# Mutating an antibody Fv against asparaginyl-tRNA synthetase 1

Our target is asparaginyl-tRNA synthetase 1: MSSEVIRGTAEMVLELYVSDREGNDATGDGTKEKPFKTGLKALMTVGKEPFPTIYVDSQKENERWDVISKSQMKNIKKMWHREQMKNDSREKKEAEDNLRREKNLEEAKKIIIKNDPSLPEPACERI

Our starting Fv, numbered sequentially along each chain: VH: EVKLEESGGGLVQPGGSMKLSCVASRFDISDYDMNWVRQSPEKGLEWVAQIRISSDGYATHYAESVKGRFTISRDDSKSSVYLQMNNLRAEDTGIYYCTGSKFSNWGQGTLVTVSA VL: DIVMTQAAPSVPVTPGESVSISCRSSKSLLTFNAYDDLYWFLQRPGQSPQLLIYRGEERYSGVPDRFSGSGSGTAFTLRISRVEAEDVGVYYCMQTYDSPLTFGAGTKLELK

Folding the sequences together gives this model.
Amino acid sequence: MSSEVIRGTAEMVLELYVSDREGNDATGDGTKEKPFKTGLKALMTVGKEPFPTIYVDSQKENERWDVISKSQMKNIKKMWHREQMKNDSREKKEAEDNLRREKNLEEAKKIIIKNDPSLPEPACERI
Amino acid sequence: EVKLEESGGGLVQPGGSMKLSCVASRFDISDYDMNWVRQSPEKGLEWVAQIRISSDGYATHYAESVKGRFTISRDDSKSSVYLQMNNLRAEDTGIYYCTGSKFSNWGQGTLVTVSA
Amino acid sequence: DIVMTQAAPSVPVTPGESVSISCRSSKSLLTFNAYDDLYWFLQRPGQSPQLLIYRGEERYSGVPDRFSGSGSGTAFTLRISRVEAEDVGVYYCMQTYDSPLTFGAGTKLELK
């Protein structure tokens, strides 16, 4: 069945609601009562395929919700894939920057200790 | 089944005033932003004004060409939208349509003629 | 303001032919929800506009499937397969991406 089952829970997310007008990505939870504002947020919240059924604002008179069109879903999936690639690249760069900072800091400590042995041992602020 | 019906158009001299009405039937306008759109041979279709729903504070928006002269309002209990037009000019001549924010239903239009 | 351009003021057609009508916007109409804020209307002689296509490509209820919308961003096309006599009129594109809402100048479909 759906891969939406969260580890350690029996709940399945079968439907998510997205509304340009009433939705809020910061406070919404994807329910009919508290929809997301963007389809991208909905897909990011699920995190992987397959995605549940997505409902959007209906164009039909006197109808509130309609199933997202195949075309719109395809386009939102493209946006989602693009964001996944962007996040992966950013995380890789941050890891590389952190490694560089760690090496620079270690080299600076070696220089300070070697050049001035009379300095007291730097306080280790573990807290 | 959904019907929007505009009224109140007619002949007016430049500088005059006129109030248009739009009445909806089988359509709960309280859930929709409502628009006036006009049409003339010279300019084609031209959006004029919008009034949003009550949860948005009935906010209004106007085309620059009518700002300060036209006032859109609504009475949801009467299923009605209005356009008060002041200081009318020849270029305001056209057919005025009322339509909701989905643009799926349009009235038949009411003709406004501004002529000396 | 977003300028909507329909380059062809009229298109002659023989019944049964297929035609395409173009519309361009001066700014991308693609929303953060991956649809375009682009509408197509038909106005038959003496009538008010009627909605054909919304969100750039979605056919409105009751519109025959010989009407289809395509394109995204700044370039849009309305295609009419197997044109019928009742399809005569003026076709308008409209954007709702930014205020003010703006229309193209229209493309008149005429029987040859």

Every structure and outcome here comes from a computational prediction, and none has been confirmed by experiment.

## Candidate 1: VH R52E + S104Y

We begin with R52E in CDR-H2 and S104Y in CDR-H3, and computed binding goes down sharply. In the starting design, VH Arg52 sits near the equally positive target Arg21, and VH Ser104 hydrogen-bonds to target Glu61. Glutamate could turn repulsion into attraction, while tyrosine needs far more room than serine. But the mutant cannot be placed reliably on the target, so we have no new contacts to read. The starting design remains our best so far, the incumbent.

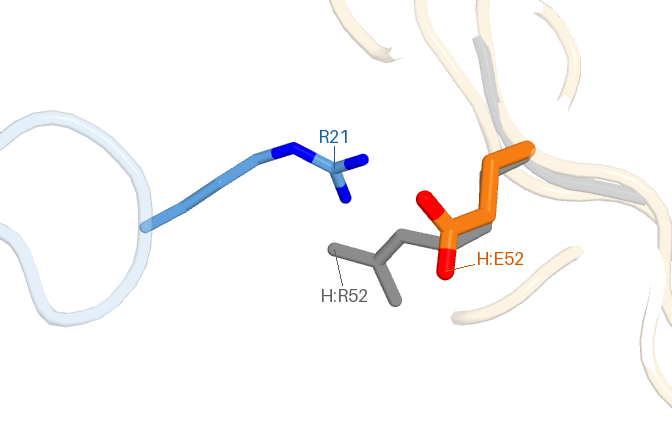
VH R52E overlaid on the incumbent's pose near target Arg21, with the old side chain gray, the new one orange and the target blue. Throughout, dashed lines are the polar contacts of just the one model drawn; the text counts only contacts that most of the models share.

## Candidate 2: VH I53G + K102F

Pairing I53G in CDR-H2 with K102F in CDR-H3 is expected to reduce affinity greatly. VH Ile53 rests against target Arg21, and VH Lys102 hydrogen-bonds to the target backbone at Ser58, Lys60 and Glu63. Glycine has no side chain to pack, and a phenyl ring cannot donate those bonds. Either loss could explain why no dependable complex emerges.

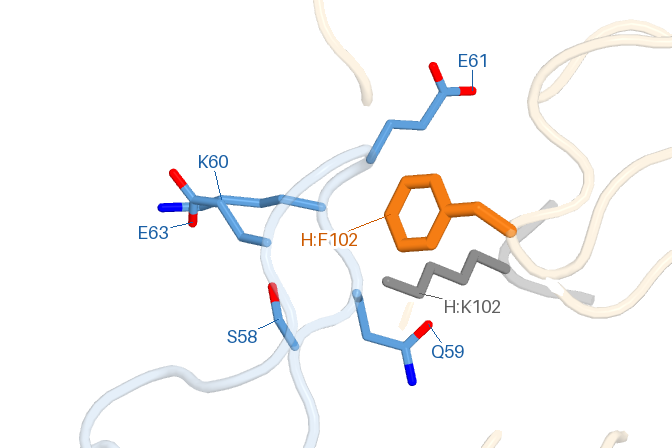
VH K102F with target Ser58, Gln59, Lys60, Glu61 and Glu63.

## Candidate 3: VL R55L + Y60Q

Over in CDR-L2, R55L + Y60Q sends computed binding far down. VL Arg55 hydrogen-bonds to the backbone of target Asp57, and VL Tyr60 lies against target Gln59. Leucine's side chain cannot make that bond, and glutamine lacks the ring's flat face. With the mutant's position uncertain, both explanations remain inferences.

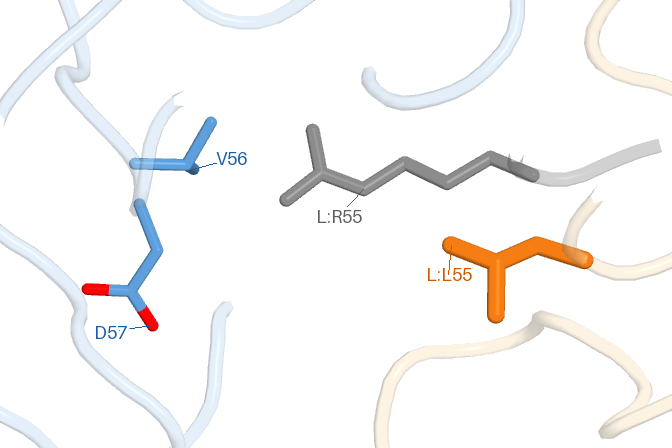
VL R55L beside target Val56 and Asp57.

## Candidate 4: VH N105I + VL A34P

Next come N105I in CDR-H3 and A34P in CDR-L1, and predicted affinity falls steeply. VH Asn105 hydrogen-bonds to target Glu61. VL Ala34 touches target Asn75 and Ile76 on a helix, and its backbone bonds to that asparagine. No trustworthy pose results. Isoleucine removes a polar partner and proline may distort the loop, but we cannot separate their effects.

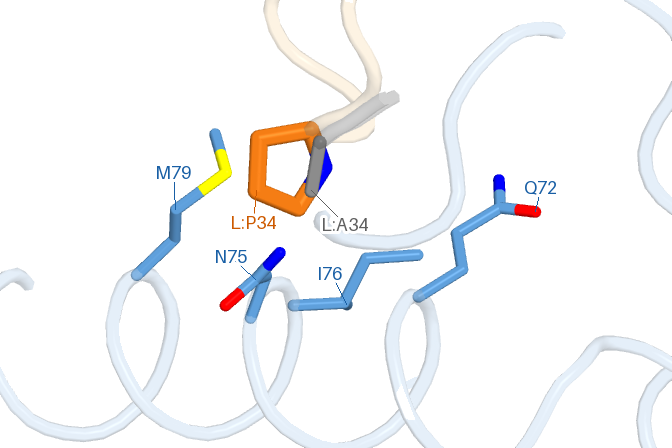
VL A34P overlaid on the incumbent's pose, with target Gln72, Asn75, Ile76 and Met79.

## Candidate 5: VH R52E

With R52E alone, computed binding goes down heavily. You might expect a negative charge to suit target Arg21 better than VH Arg52 does, yet this mutation by itself leaves the complex without a reliable arrangement. The contacts do not explain it. Perhaps the arginine supports the antibody's own loops.

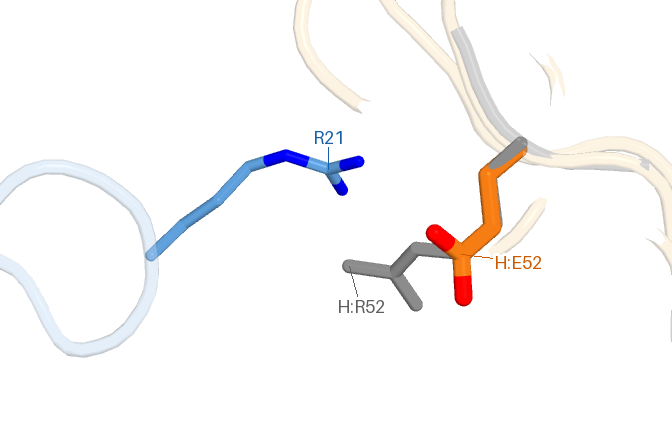
VH R52E alone, overlaid on the incumbent's pose beside target Arg21.

## Candidate 6: VH R52E + VL Y54T

Combining VH R52E with the VL framework mutation Y54T is expected to reduce affinity severely. VL Tyr54 packs against target Gln59, which the shorter threonine may not reach, though no credible pose is available to check. Since R52E does great damage alone, we learn little about the threonine.

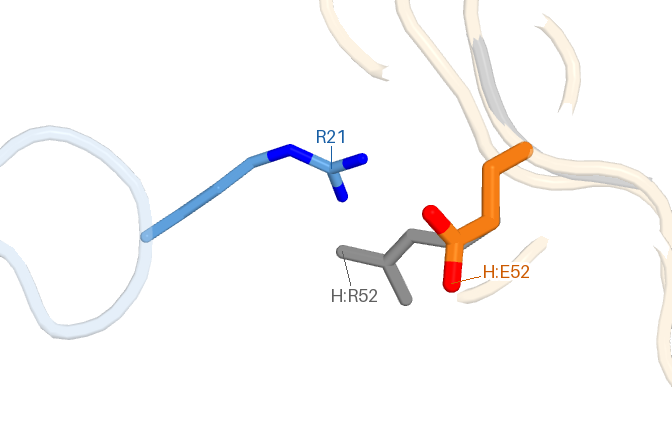
VH R52E from this pair, overlaid on the incumbent's pose near target Arg21.

## Candidate 7: VH D56Y

D56Y in CDR-H2 takes computed binding a long way down. VH Asp56 forms a salt bridge with target Arg21, and with a neutral, bulky tyrosine there, the prediction settles on no clear binding mode. The likely lesson is that this spot needs the negative charge, the small size, or both.

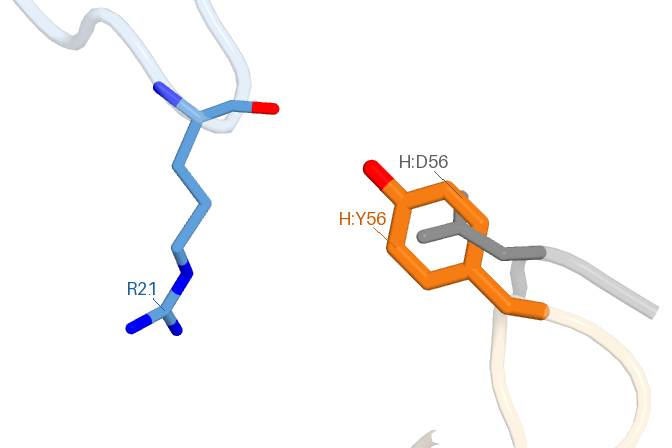
VH D56Y next to target Arg21.

## Candidate 8: VH F27I + VL F32I

Now take F27I in CDR-H1 with F32I in CDR-L1: computed binding goes up. VH Ile27 keeps the phenylalanine's packing against target Glu61 and adds target Asn62. VL Ile32 meets target Thr38, as its predecessor did. A compact, branched side chain may fit these loops more easily than a ring, although we cannot tell which mutation helps. Both are carried into the new incumbent.

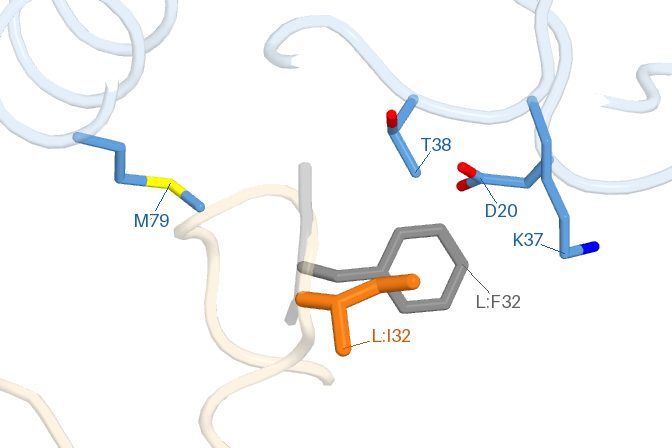
VL F32I with target Asp20, Lys37, Thr38 and Met79.

## Candidate 9: VL E58D

E58D in CDR-L2 is expected to enhance affinity. VL Glu58 hydrogen-bonds to target Ser69, whereas aspartate engages both target Ser69 and Ser71. The charge is unchanged, so the shorter side chain probably positions it better among these hydroxyls. Elsewhere, VH Ser104 gains a bond to the backbone of target Gln59, and VL Glu57 settles against target Ser71. This becomes the incumbent.

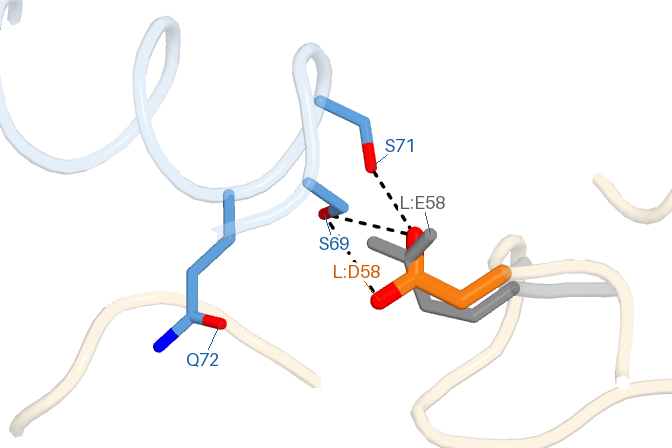
VL E58D with target Ser69, Ser71 and Gln72.

## Candidate 10: VL Y54H + D58F

With Y54H in the framework and D58F in CDR-L2, computed binding goes down markedly. Phenylalanine cannot reproduce the bonds from VL Asp58 to target Ser69 and Ser71, and histidine offers target Gln59 a smaller ring than VL Tyr54 does. Either could matter, as the mutant's placement is too uncertain to interpret.

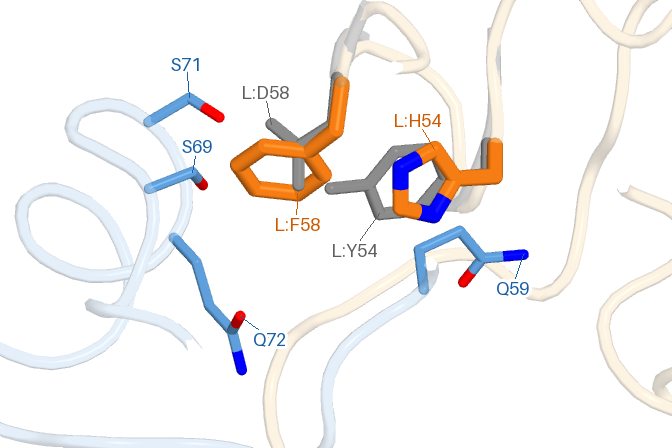
VL Y54H + D58F overlaid on the incumbent's pose, with target Gln59, Ser69, Ser71 and Gln72.

## Candidate 11: VH D28Q + VL N33L

A large drop in predicted affinity follows D28Q in CDR-H1 plus N33L in CDR-L1. VH Asp28 only grazes target Asn62. VL Asn33, however, hydrogen-bonds to target Asp20 and the target backbone at Lys37 and Gly39, while packing against Thr38. Leucine is similar in size but has no amide, making it the likelier culprit, though we have neither a separate test nor a reliable pose.

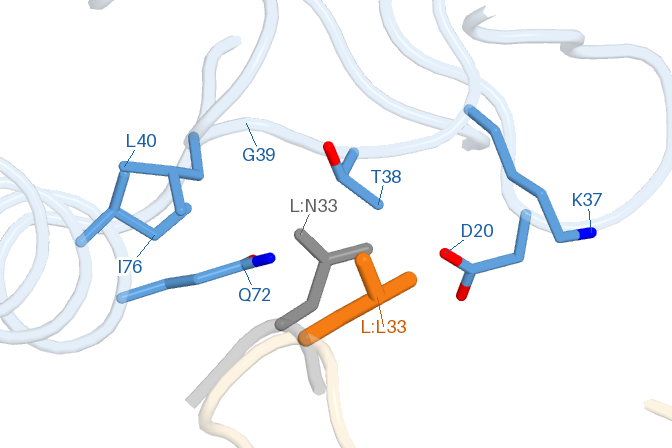
VL N33L overlaid on the incumbent's pose, among target residues including Asp20, Lys37, Thr38 and Gly39.

## Candidate 12: VL A34Y + Y39Q + L101S

Here A34Y and Y39Q in CDR-L1 join L101S in CDR-L3, and computed binding goes up. In the incumbent, VL Ala34 packs against target Asn75 and Met79. Tyrosine keeps the backbone bond to target Asn75 and lies against target Leu40 and Met79, plausibly a good hydrophobic setting for a ring. VL Gln39 loses the old tyrosine's faint touch on target Gln59, and VL position 101 makes no lasting contact before or after.

The other chain shifts too. VH Tyr32 moves its bond from the backbone of target Asn62 to that of Glu63, and the VH Ser101 backbone bonds to target Glu61. Target Asn62 loses VH Arg26 and Ile27 but gains VH Val2. No single mutation can claim the improvement, and all three enter the incumbent.

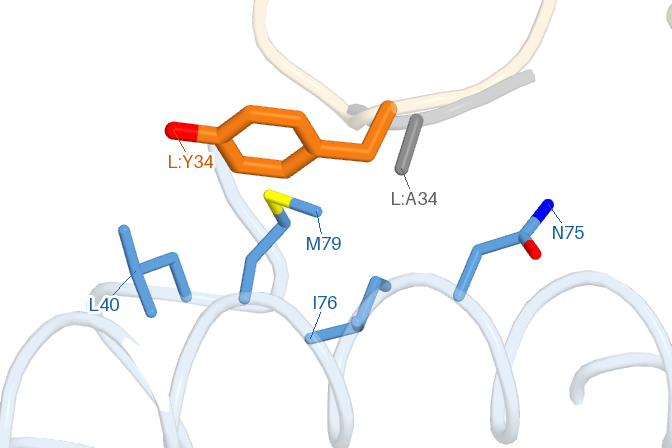
VL A34Y with target Leu40, Asn75, Ile76 and Met79.

## Candidate 13: VH G100D + VL Y54G + VL D58P

Together, G100D in CDR-H3, Y54G in the VL framework and D58P in CDR-L2 are expected to reduce affinity drastically. VH Gly100 just brushes target Glu61, so aspartate could bring crowding and repulsion. Glycine strips the VL Tyr54 ring from target Gln59, and proline cannot keep the VL Asp58 side-chain bond to target Ser69. Without a convincing modelled complex, all three remain suspects.

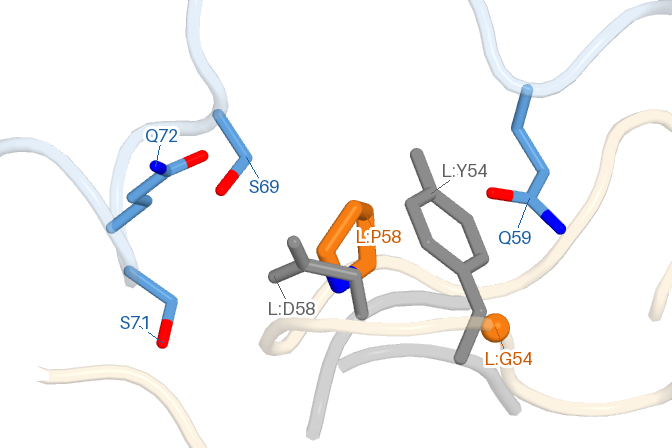
VL Y54G + D58P overlaid on the incumbent's pose, with target Gln59, Ser69, Ser71 and Gln72.

## Candidate 14: VL T96I

T96I in CDR-L3 leaves computed binding essentially unchanged. Neither threonine nor isoleucine holds a consistent contact with the target. Elsewhere, VH Lys102 gains packing against target Ser58 and VL Gln39 bonds to target Gln59, but these bring no clear benefit, so we keep the incumbent.

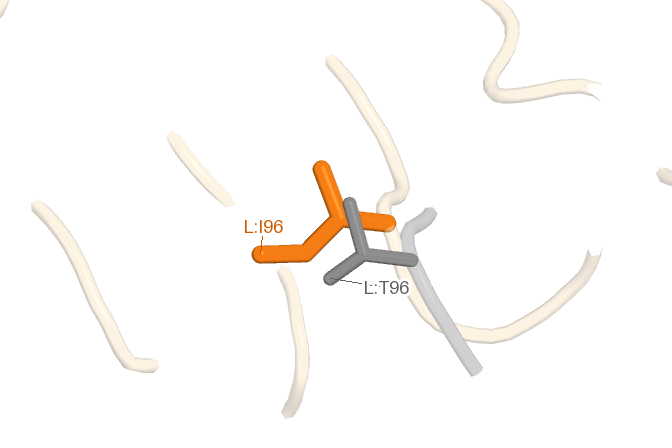
VL T96I, with no target residue near enough to draw.

## Candidate 15: VH Y32N + VL E57D

Y32N in CDR-H1 with E57D in CDR-L2 is expected to enhance affinity. VH Tyr32 packs against target Glu61 and bonds to the backbone of target Glu63; asparagine bonds to the Glu61 backbone instead. VL Asp57 keeps the glutamate's bond to target Ser71 but gives up packing there, along with a bond to target Asn75.

Meanwhile, VH Ile27 regains target Asn62, the VL Asn33 backbone bonds to target Gln72, and VL Tyr34 reaches target Ile76. Shorter side chains may let their neighbours seat better, though neither mutation is tested alone. We keep both.

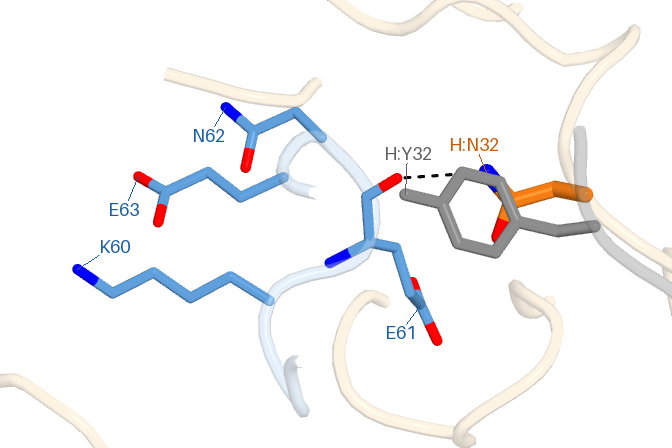
VH Y32N with target Lys60, Glu61, Asn62 and Glu63.

## The combined mutations: VH F27I + Y32N and VL F32I + A34Y + Y39Q + E57D + E58D + L101S

Candidate 15 is our best design overall, with computed binding far above that of the start.

Here is its sequence: VH: EVKLEESGGGLVQPGGSMKLSCVASRIDISDNDMNWVRQSPEKGLEWVAQIRISSDGYATHYAESVKGRFTISRDDSKSSVYLQMNNLRAEDTGIYYCTGSKFSNWGQGTLVTVSA VL: DIVMTQAAPSVPVTPGESVSISCRSSKSLLTINYYDDLQWFLQRPGQSPQLLIYRGDDRYSGVPDRFSGSGSGTAFTLRISRVEAEDVGVYYCMQTYDSPSTFGAGTKLELK

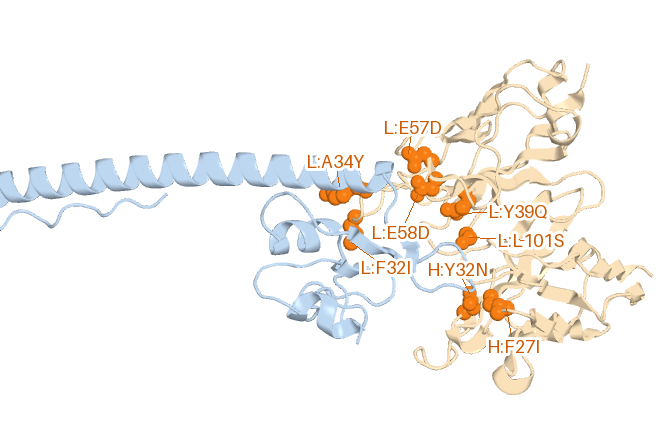
The whole final complex, with the target pale blue, the binder pale orange and the side chains that differ from the start as orange spheres.

So what does this target want? Along its loop from Gln59 to Asn62, the predictions favor a hydrogen-bond network, supplied by VH Asn32 and by VH residues 101 to 105, largely through their backbone. Packing surrounds it: VH Val2 and Ile27 meet target Asn62, while VH Lys102 and VL Leu51, Tyr54 and Tyr60 gather around target Gln59. VL Arg55 adds a bond to the backbone of target Asp57.

Around target Arg21, the favored design keeps salt bridges from VH Asp33 and Asp56, and retains VH Arg52 despite its charge. Target Asp20 takes hydrogen bonds from VL Asn33 and Tyr35, and target Thr38 takes the hydrophobic VL Ile32. Short acids at VL 57 and 58 suit target Ser71 and Ser69, and a tyrosine at VL 34 covers target Ile76 and Met79.

The predictions argue against reversing the charge of VH Arg52 or putting tyrosine in place of VH Asp56. With less certainty, because the mutations come in groups, they also disfavor trading hydrogen-bonding side chains for hydrophobic ones, replacing VL Tyr54, and placing proline at VL 34 or 58. What they favor is preserving the polar network while adjusting side-chain length and shape around it.